The target is an Hpt domain-containing protein from Polaromonas.

Target sequence: MSRSRLELLQFMEAQRADYRRTLPEKMTQIEALWHDAQQAGEAPDKLGALERLAHSLHGTAGTYGFRDLSHAGHALELAVRALMDAGAAPTGAQQLQITQAINAVRLSLPSQSPLTLP

Starting binder sequence: SLERIEEELDEIEEAIENGEVDDEVVRSLHQLLMTLSKLQKAAEAAGDEKKEDEVQRLISYGMRLGPKILQ

Co-folded model of the target and the binder:
């Protein structure tokens, strides 16, 4: 493999690794935004931020080959958007749908250690 | 500009299709991906979602070309 090809490969792998390292913080942000969205007077701004984070997760995780995470991000994005479009407090079913989507994101996070068992 | 970056990615894709990949093409893709990474971080810091989406699309394009060059 030529030097230029090796440098390109190393850069692409480094970008994927860097993105992987941001995911615990993104997970914390998702959980905080959903918690805050359920507080009086905060829902529209927090739901908007949650939808944007889920949208970004869907696109970026897909780009770097984290397919299950990308799909979970998309499901979360759709669930939050549906609640925003309804313009009312979430029903119990909507709360469950969003909570399940957040759990799917959490379960789809790639390992931060290569030694973690499947 | 994002328009110029996309034009350069198109040129790289065409070089791949024609079997005309040399070290300059490889270095060009590498440089474009580095530039796109910086633009993504700047767009994120600015909260500019439209720019983020545009930059993300171009990163995805360049990342798709990488494996084709590295084969």
């Amino acid at each position: 493999m030529s030097r230029s090809r090796l440098e390109l490969l190393q850069f692409m792998e480094a970008q994927r690794a860097d993105y992987r390292r941001t995911l615990p913080e993104k997970m914390t942000q998702i959980e905080a935004l959903w918690h805050d969205a359920q507080q009086a007077g905060e829902a529209p701004d927090k739901l908007g931020a949650l939808e944007r984070l889920a949208h970004s997760l869907h696109g970026t995780a897909g780009t770097y080959g984290f397919r299950d995470l990308s799909h979970a991000g998309h499901a979360l994005e759709l669930a939050v958007r549906a609640l925003m479009d309804a313009g009312a407090a979430p029903t119990g079913a909507q709360q469950l749908q969003i909570t399940q989507a957040i759990n799917a994101v959490r379960l789809s996070l790639p390992s931060q250690s290569p030694l973690t068992l499947p | 500009s994002l328009e110029r970056i996309e034009e350069e990615l198109d040129e790289i894709e065409e070089a791949i299709e024609n079997g005309e990949v040399d070290d300059e093409v490889v270095r060009s893709l590498h440089q474009l991906l580095m530039t796109l990474s910086k633009l993504q971080k700047a767009a994120e810091a600015a909260g500019d979602e439209k720019k983020e989406d545009e930059v993300q699309r171009l990163i995805s394009y360049g990342m798709r070309l990488g494996p084709k060059i590295l084969q």

All structures and outcomes here were computed, and none has been tested by experiment.

The first trial changed the binder's S to G at position 1, and predicted affinity stayed about the same. Neither residue made steady contact with the target from this loop, so the starting sequence remained the working design.

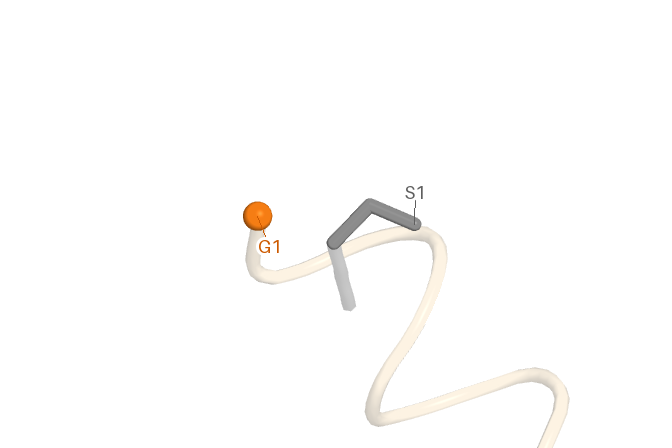
S to G at position 1, with no target residue near enough to draw; close-ups show the old side chain in gray, the new in orange and target residues in blue. Throughout, dashed lines are the polar contacts of just the one model drawn; the text follows the consensus of the predictions, so the two can differ.

Trial 2, M to Q at position 34 in the binder's second helix, came out level in the prediction. Glutamine rested against the target's F11 as methionine had, suggesting that this contact tolerated a polar side chain of similar length.

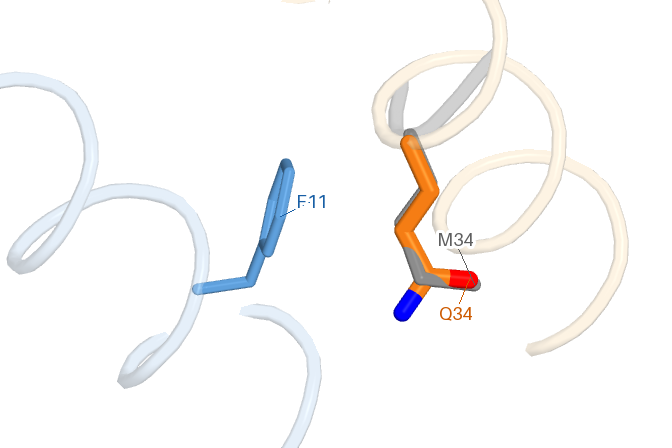
M to Q at position 34, beside the target's F11.

Trial 3 combined L to A at position 33 with I to T at position 59, and the modelled interaction was essentially unchanged. Alanine still reached the target's F11. In the third helix, threonine settled against the target's T63, where isoleucine had only grazed T63 and Y64. Neither large hydrophobic side chain seemed essential, although opposing effects could have cancelled.

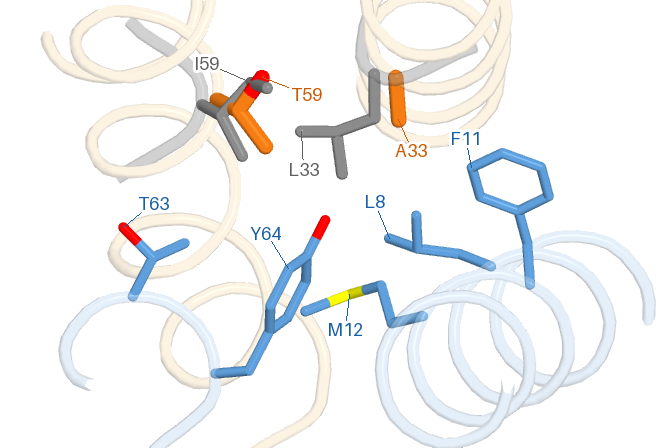
L to A at position 33 and I to T at position 59, with the target's L8, F11, M12, T63 and Y64.

With P to E at position 67 in trial 4, predicted affinity was higher. Proline had only brushed the target's M12, whereas glutamate formed a salt bridge with the target's R16. Elsewhere, the binder's M63 lost contact with the target's T63. The charge pair may have helped, but so may removing proline, which lacks the backbone hydrogen that helices use for hydrogen bonding. E67 entered the working design.

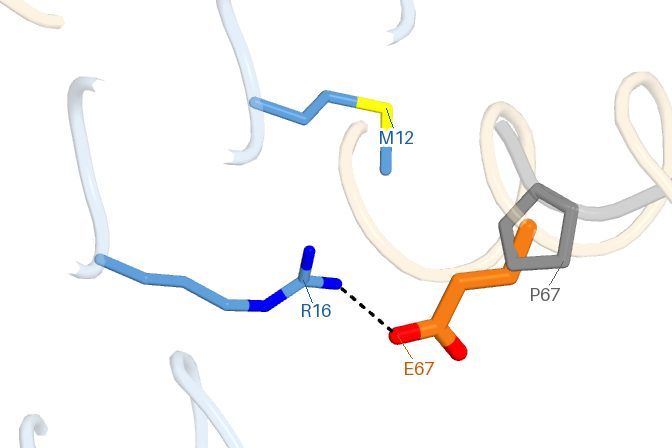
P to E at position 67, near the target's M12 and R16.

Trial 5 paired D to S at position 23 with E to Q at position 49, and scored alongside the working design. Serine lost aspartate's hydrogen bond to the target's S4. Glutamine still lay against the target's R52 but could not keep the salt bridge. Both polar interactions appeared dispensable, perhaps because water competes well for such groups.

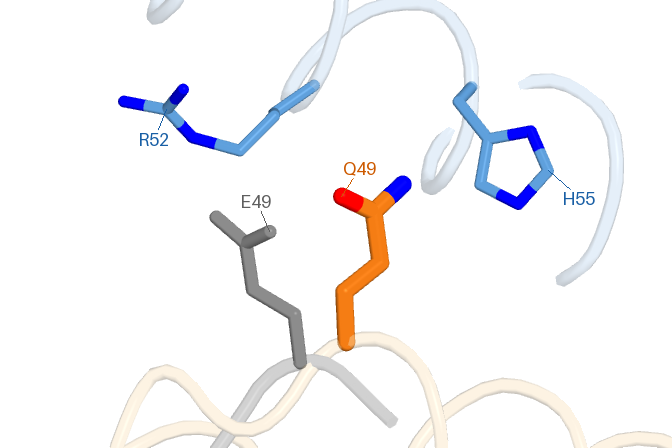
E to Q at position 49, with the target's R52 and H55.

In trial 6, D to Y at position 23 and L to K at position 33 gave a far poorer predicted binder. The old residues had hydrogen-bonded to the target's S4 and leaned on its F11, respectively, but the new ones could not be placed reliably. A bulky ring at 23 or a charge beside the target's hydrophobic surface could have been responsible; the trial did not separate them.

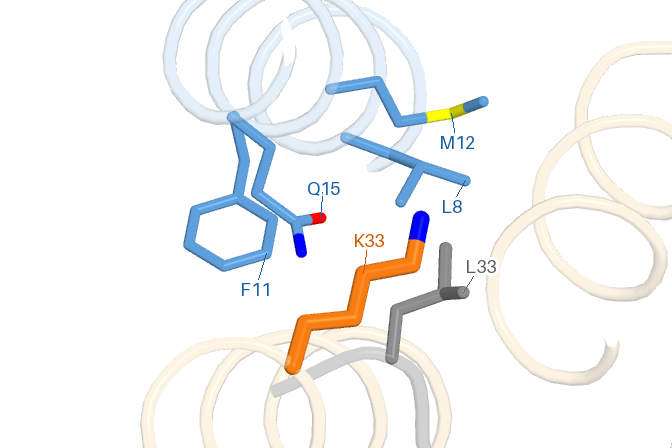
L to K at position 33, among the target's L8, F11, M12 and Q15.

Trial 7 made the replacements I to V at position 59 and L to I at position 70, with little effect on predicted affinity. Valine only skimmed the target's T63 and Y64, where isoleucine had rested on T63. At 70, contact with the target's R5 and L9 survived while that with L8 disappeared, and the binder's I69 gained packing against R5. These small changes in hydrophobic shape seemed easy to accommodate.

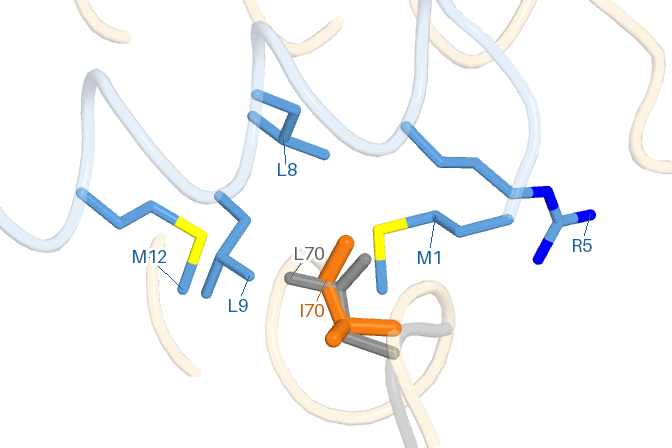
L to I at position 70, with the target's M1, R5, L8, L9 and M12.

The modelled interaction got stronger in trial 8, with S to V at position 37. Serine had hydrogen-bonded to the target's Q15, while valine nestled against both Q15 and F11. Covering more of the aromatic ring with a compact nonpolar group was probably worth more than the hydrogen bond. V37 was carried forward with E67.

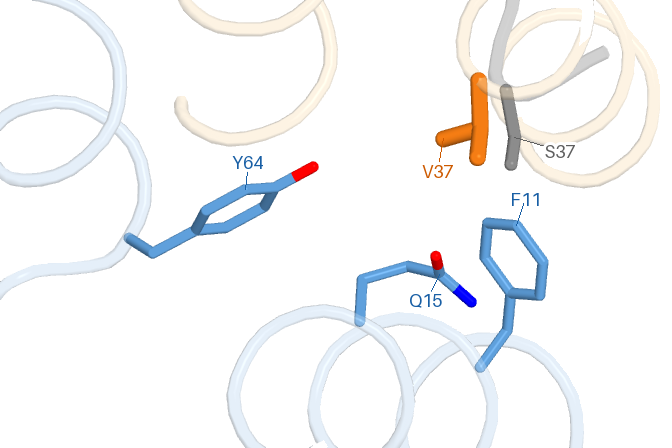
S to V at position 37, near the target's F11, Q15 and Y64.

Trial 9, L to K at position 70, neither gained nor lost appreciably in the prediction. Leucine had touched the target's R5, L8 and L9, and lysine kept only L9. New packing of the binder's M63 on the target's R16, and of its I69 on R5, may have compensated. Near the chain's end, lysine might also have held its charge out in water.

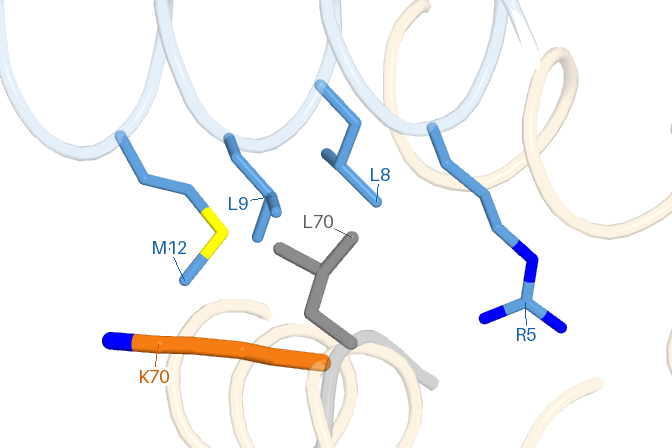
L to K at position 70, with the target's R5, L8, L9 and M12.

Trial 10 changed S to L at position 60, and predicted affinity was much lower. Both residues lay against the target's T63, so the contacts did not explain the drop. Leucine may simply have been too large for the space. The working design kept its serine.

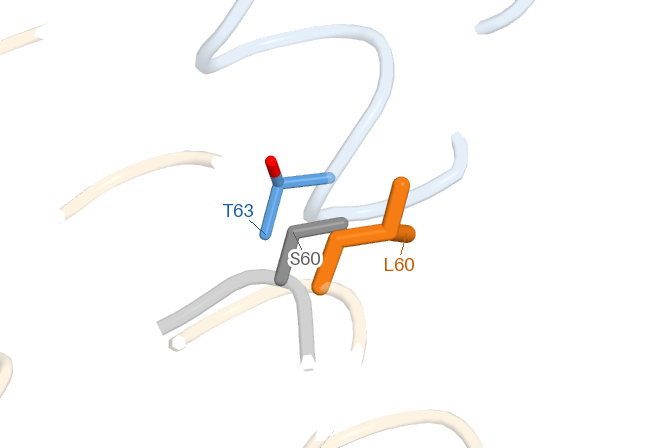
S to L at position 60, beside the target's T63.

G to I at position 66, in trial 11, came out far behind in the prediction. Isoleucine pressed on the target's L8 and M12, which glycine had scarcely reached. However, the binder's E67 lost its salt bridge to the target's R16, and its L70 lost contact with L8. Glycine probably let the helix approach closely, and a branched side chain may have wedged it away.

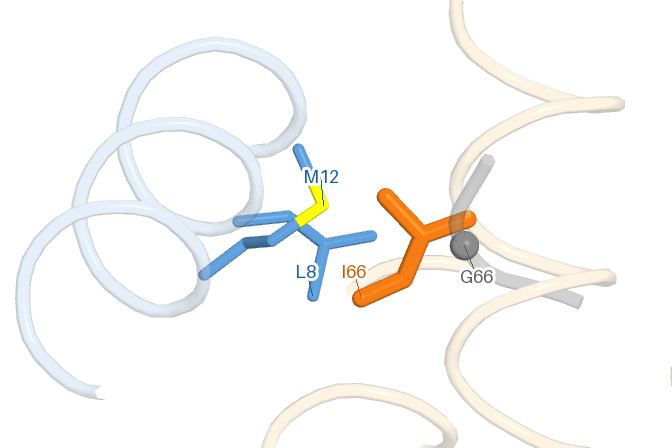
G to I at position 66, facing the target's L8 and M12.

In trial 12, E to K at position 49 made the modelled interaction much weaker. Glutamate had lain along the target's R52 and formed a salt bridge with it, while lysine hardly touched it. Since neutral glutamine had been tolerated in trial 5, repulsion between two positive charges was a likelier cause than the missing bridge.

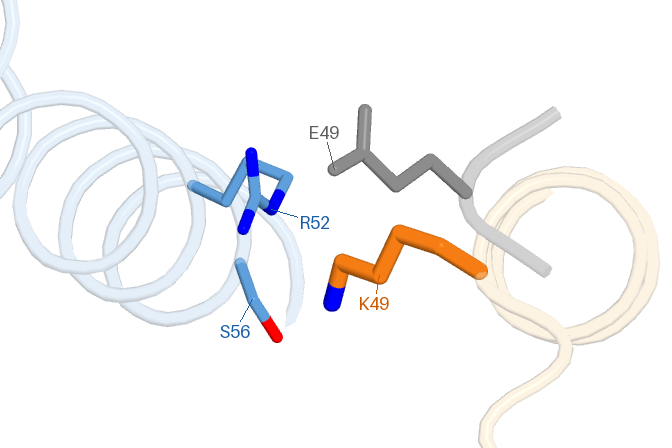
E to K at position 49, with the target's R52 and S56.

Trial 13, L to Y at position 29, scored far below the working design. Tyrosine met the target's L8 just as leucine had, and the binder's V21 gained a backbone hydrogen bond to the target's R5. The contacts offered no clear reason for the loss, though the larger ring may have disturbed how the helices fitted together.

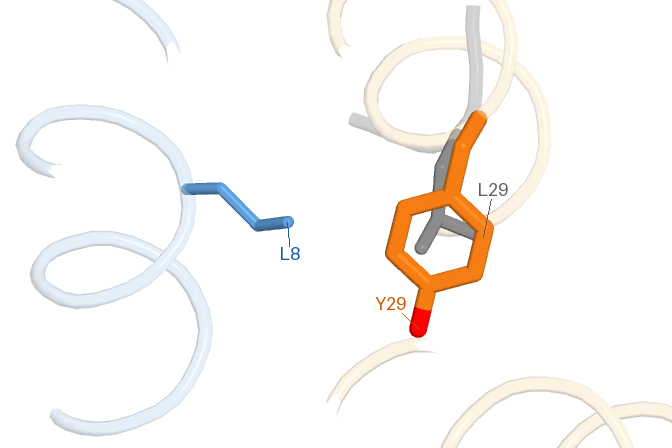
L to Y at position 29, beside the target's L8.

Trial 14 combined Q to N at position 56 with M to F at position 63, and came out ahead in the prediction. Asparagine kept a hydrogen bond to the target's T60, gave up packing on G59 and T60, and touched T63 without hydrogen-bonding to it. Phenylalanine kept methionine's contacts with the target's M12 and Y64 and added R16, a surface plausibly suited to a broad, flat ring.

The surrounding interface shifted too. The binder's Q40 gained a hydrogen bond to the target's T60, and its E44 a salt bridge to the target's K26. Its S60 left the target's T63, while its E49 lost the bridge to R52 and approached the target's like-charged E51. Neither replacement could be credited alone, and both joined the working design.

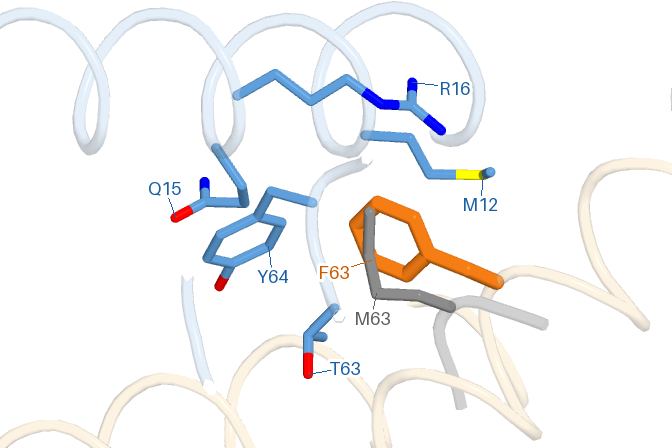
M to F at position 63, among the target's M12, Q15, R16, T63 and Y64.

After E to Y at position 44 in trial 15, predicted affinity hardly moved. Glutamate's salt bridge to the target's K26 became a hydrogen bond, and its hydrogen bond to the target's S56 became packing. Tyrosine's hydroxyl and ring apparently made a fair exchange for the charge, and E44 stayed.

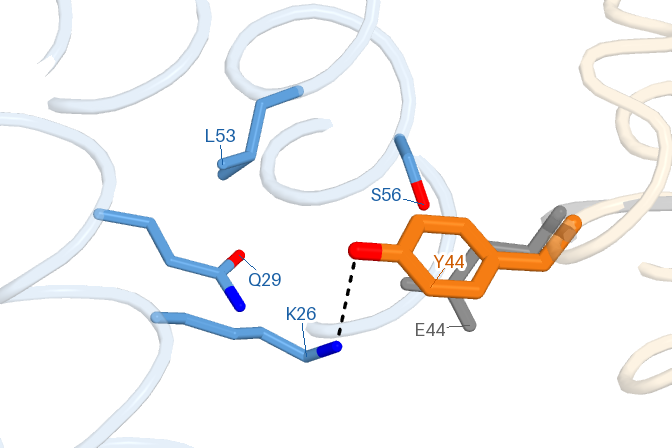
E to Y at position 44, with the target's K26, Q29, L53 and S56.

Trial 16, E to D at position 67, was about as good a predicted binder as the working design. The shorter aspartate lost the salt bridge to the target's R16 and only grazed M12. This suggested that the gain in trial 4 owed more to removing proline, or to having a negative charge nearby, than to the bridge itself. E67 was retained.

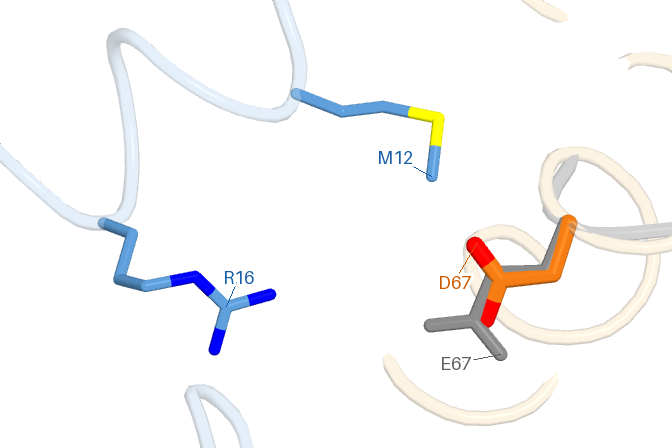
E to D at position 67, near the target's M12 and R16.

Trial 17 changed E to N at position 52, and predicted affinity was lower. Glutamate had hydrogen-bonded to the target's S56 and T60 and also rested against S56, whereas asparagine made only slight contact with either. Being shorter and uncharged, it was probably a poorer partner for those two hydroxyls, and it was not kept.

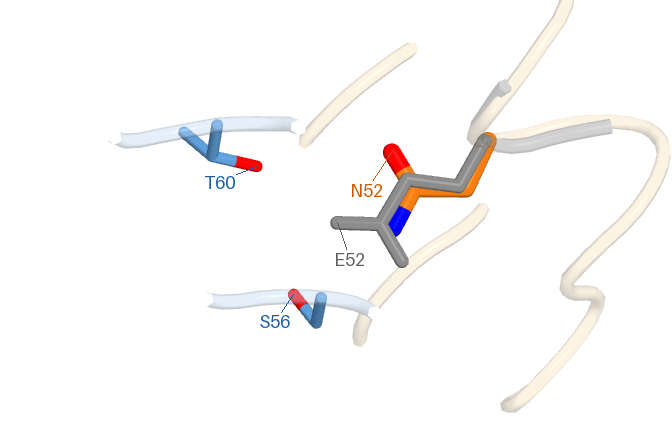
E to N at position 52, facing the target's S56 and T60.

The best design overall was the one from trial 14, carrying V37, N56, F63 and E67. It scored far above the starting binder in the prediction, and its interface was modelled with confidence.

Final binder sequence: SLERIEEELDEIEEAIENGEVDDEVVRSLHQLLMTLVKLQKAAEAAGDEKKEDEVNRLISYGFRLGEKILQ

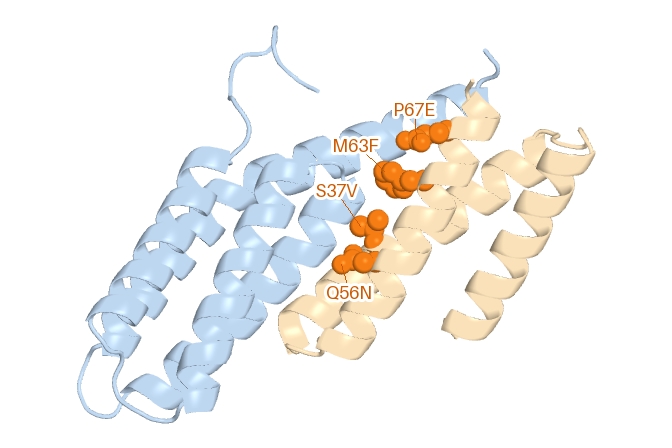
The final complex, with the target in pale blue, the binder in pale orange and side chains that differ from the start as orange spheres.

For this target, the predictions favored nonpolar cover over L8, F11 and M12, supplied by the binder's second and third helices. That meant keeping the binder's L29 against L8 and placing a compact hydrophobic residue at 37 against F11 and Q15. They also favored an aromatic ring at 63 against the target's M12, R16 and Y64, though only tested together with N56. The target's S56 and T60 suited hydrogen-bonding partners, especially a long acidic side chain at binder position 52, and either acidic residue served at 67. Binder positions 34, 44, 59 and 70 tolerated the alternatives tried.

The predictions argued against bulky side chains at binder positions 60 and 66, tyrosine at 29, proline at 67, a positive charge at 49 beside the target's R52, and the combination of Y23 with K33. Overall, they favored close fit and compatible charge more than any single salt bridge.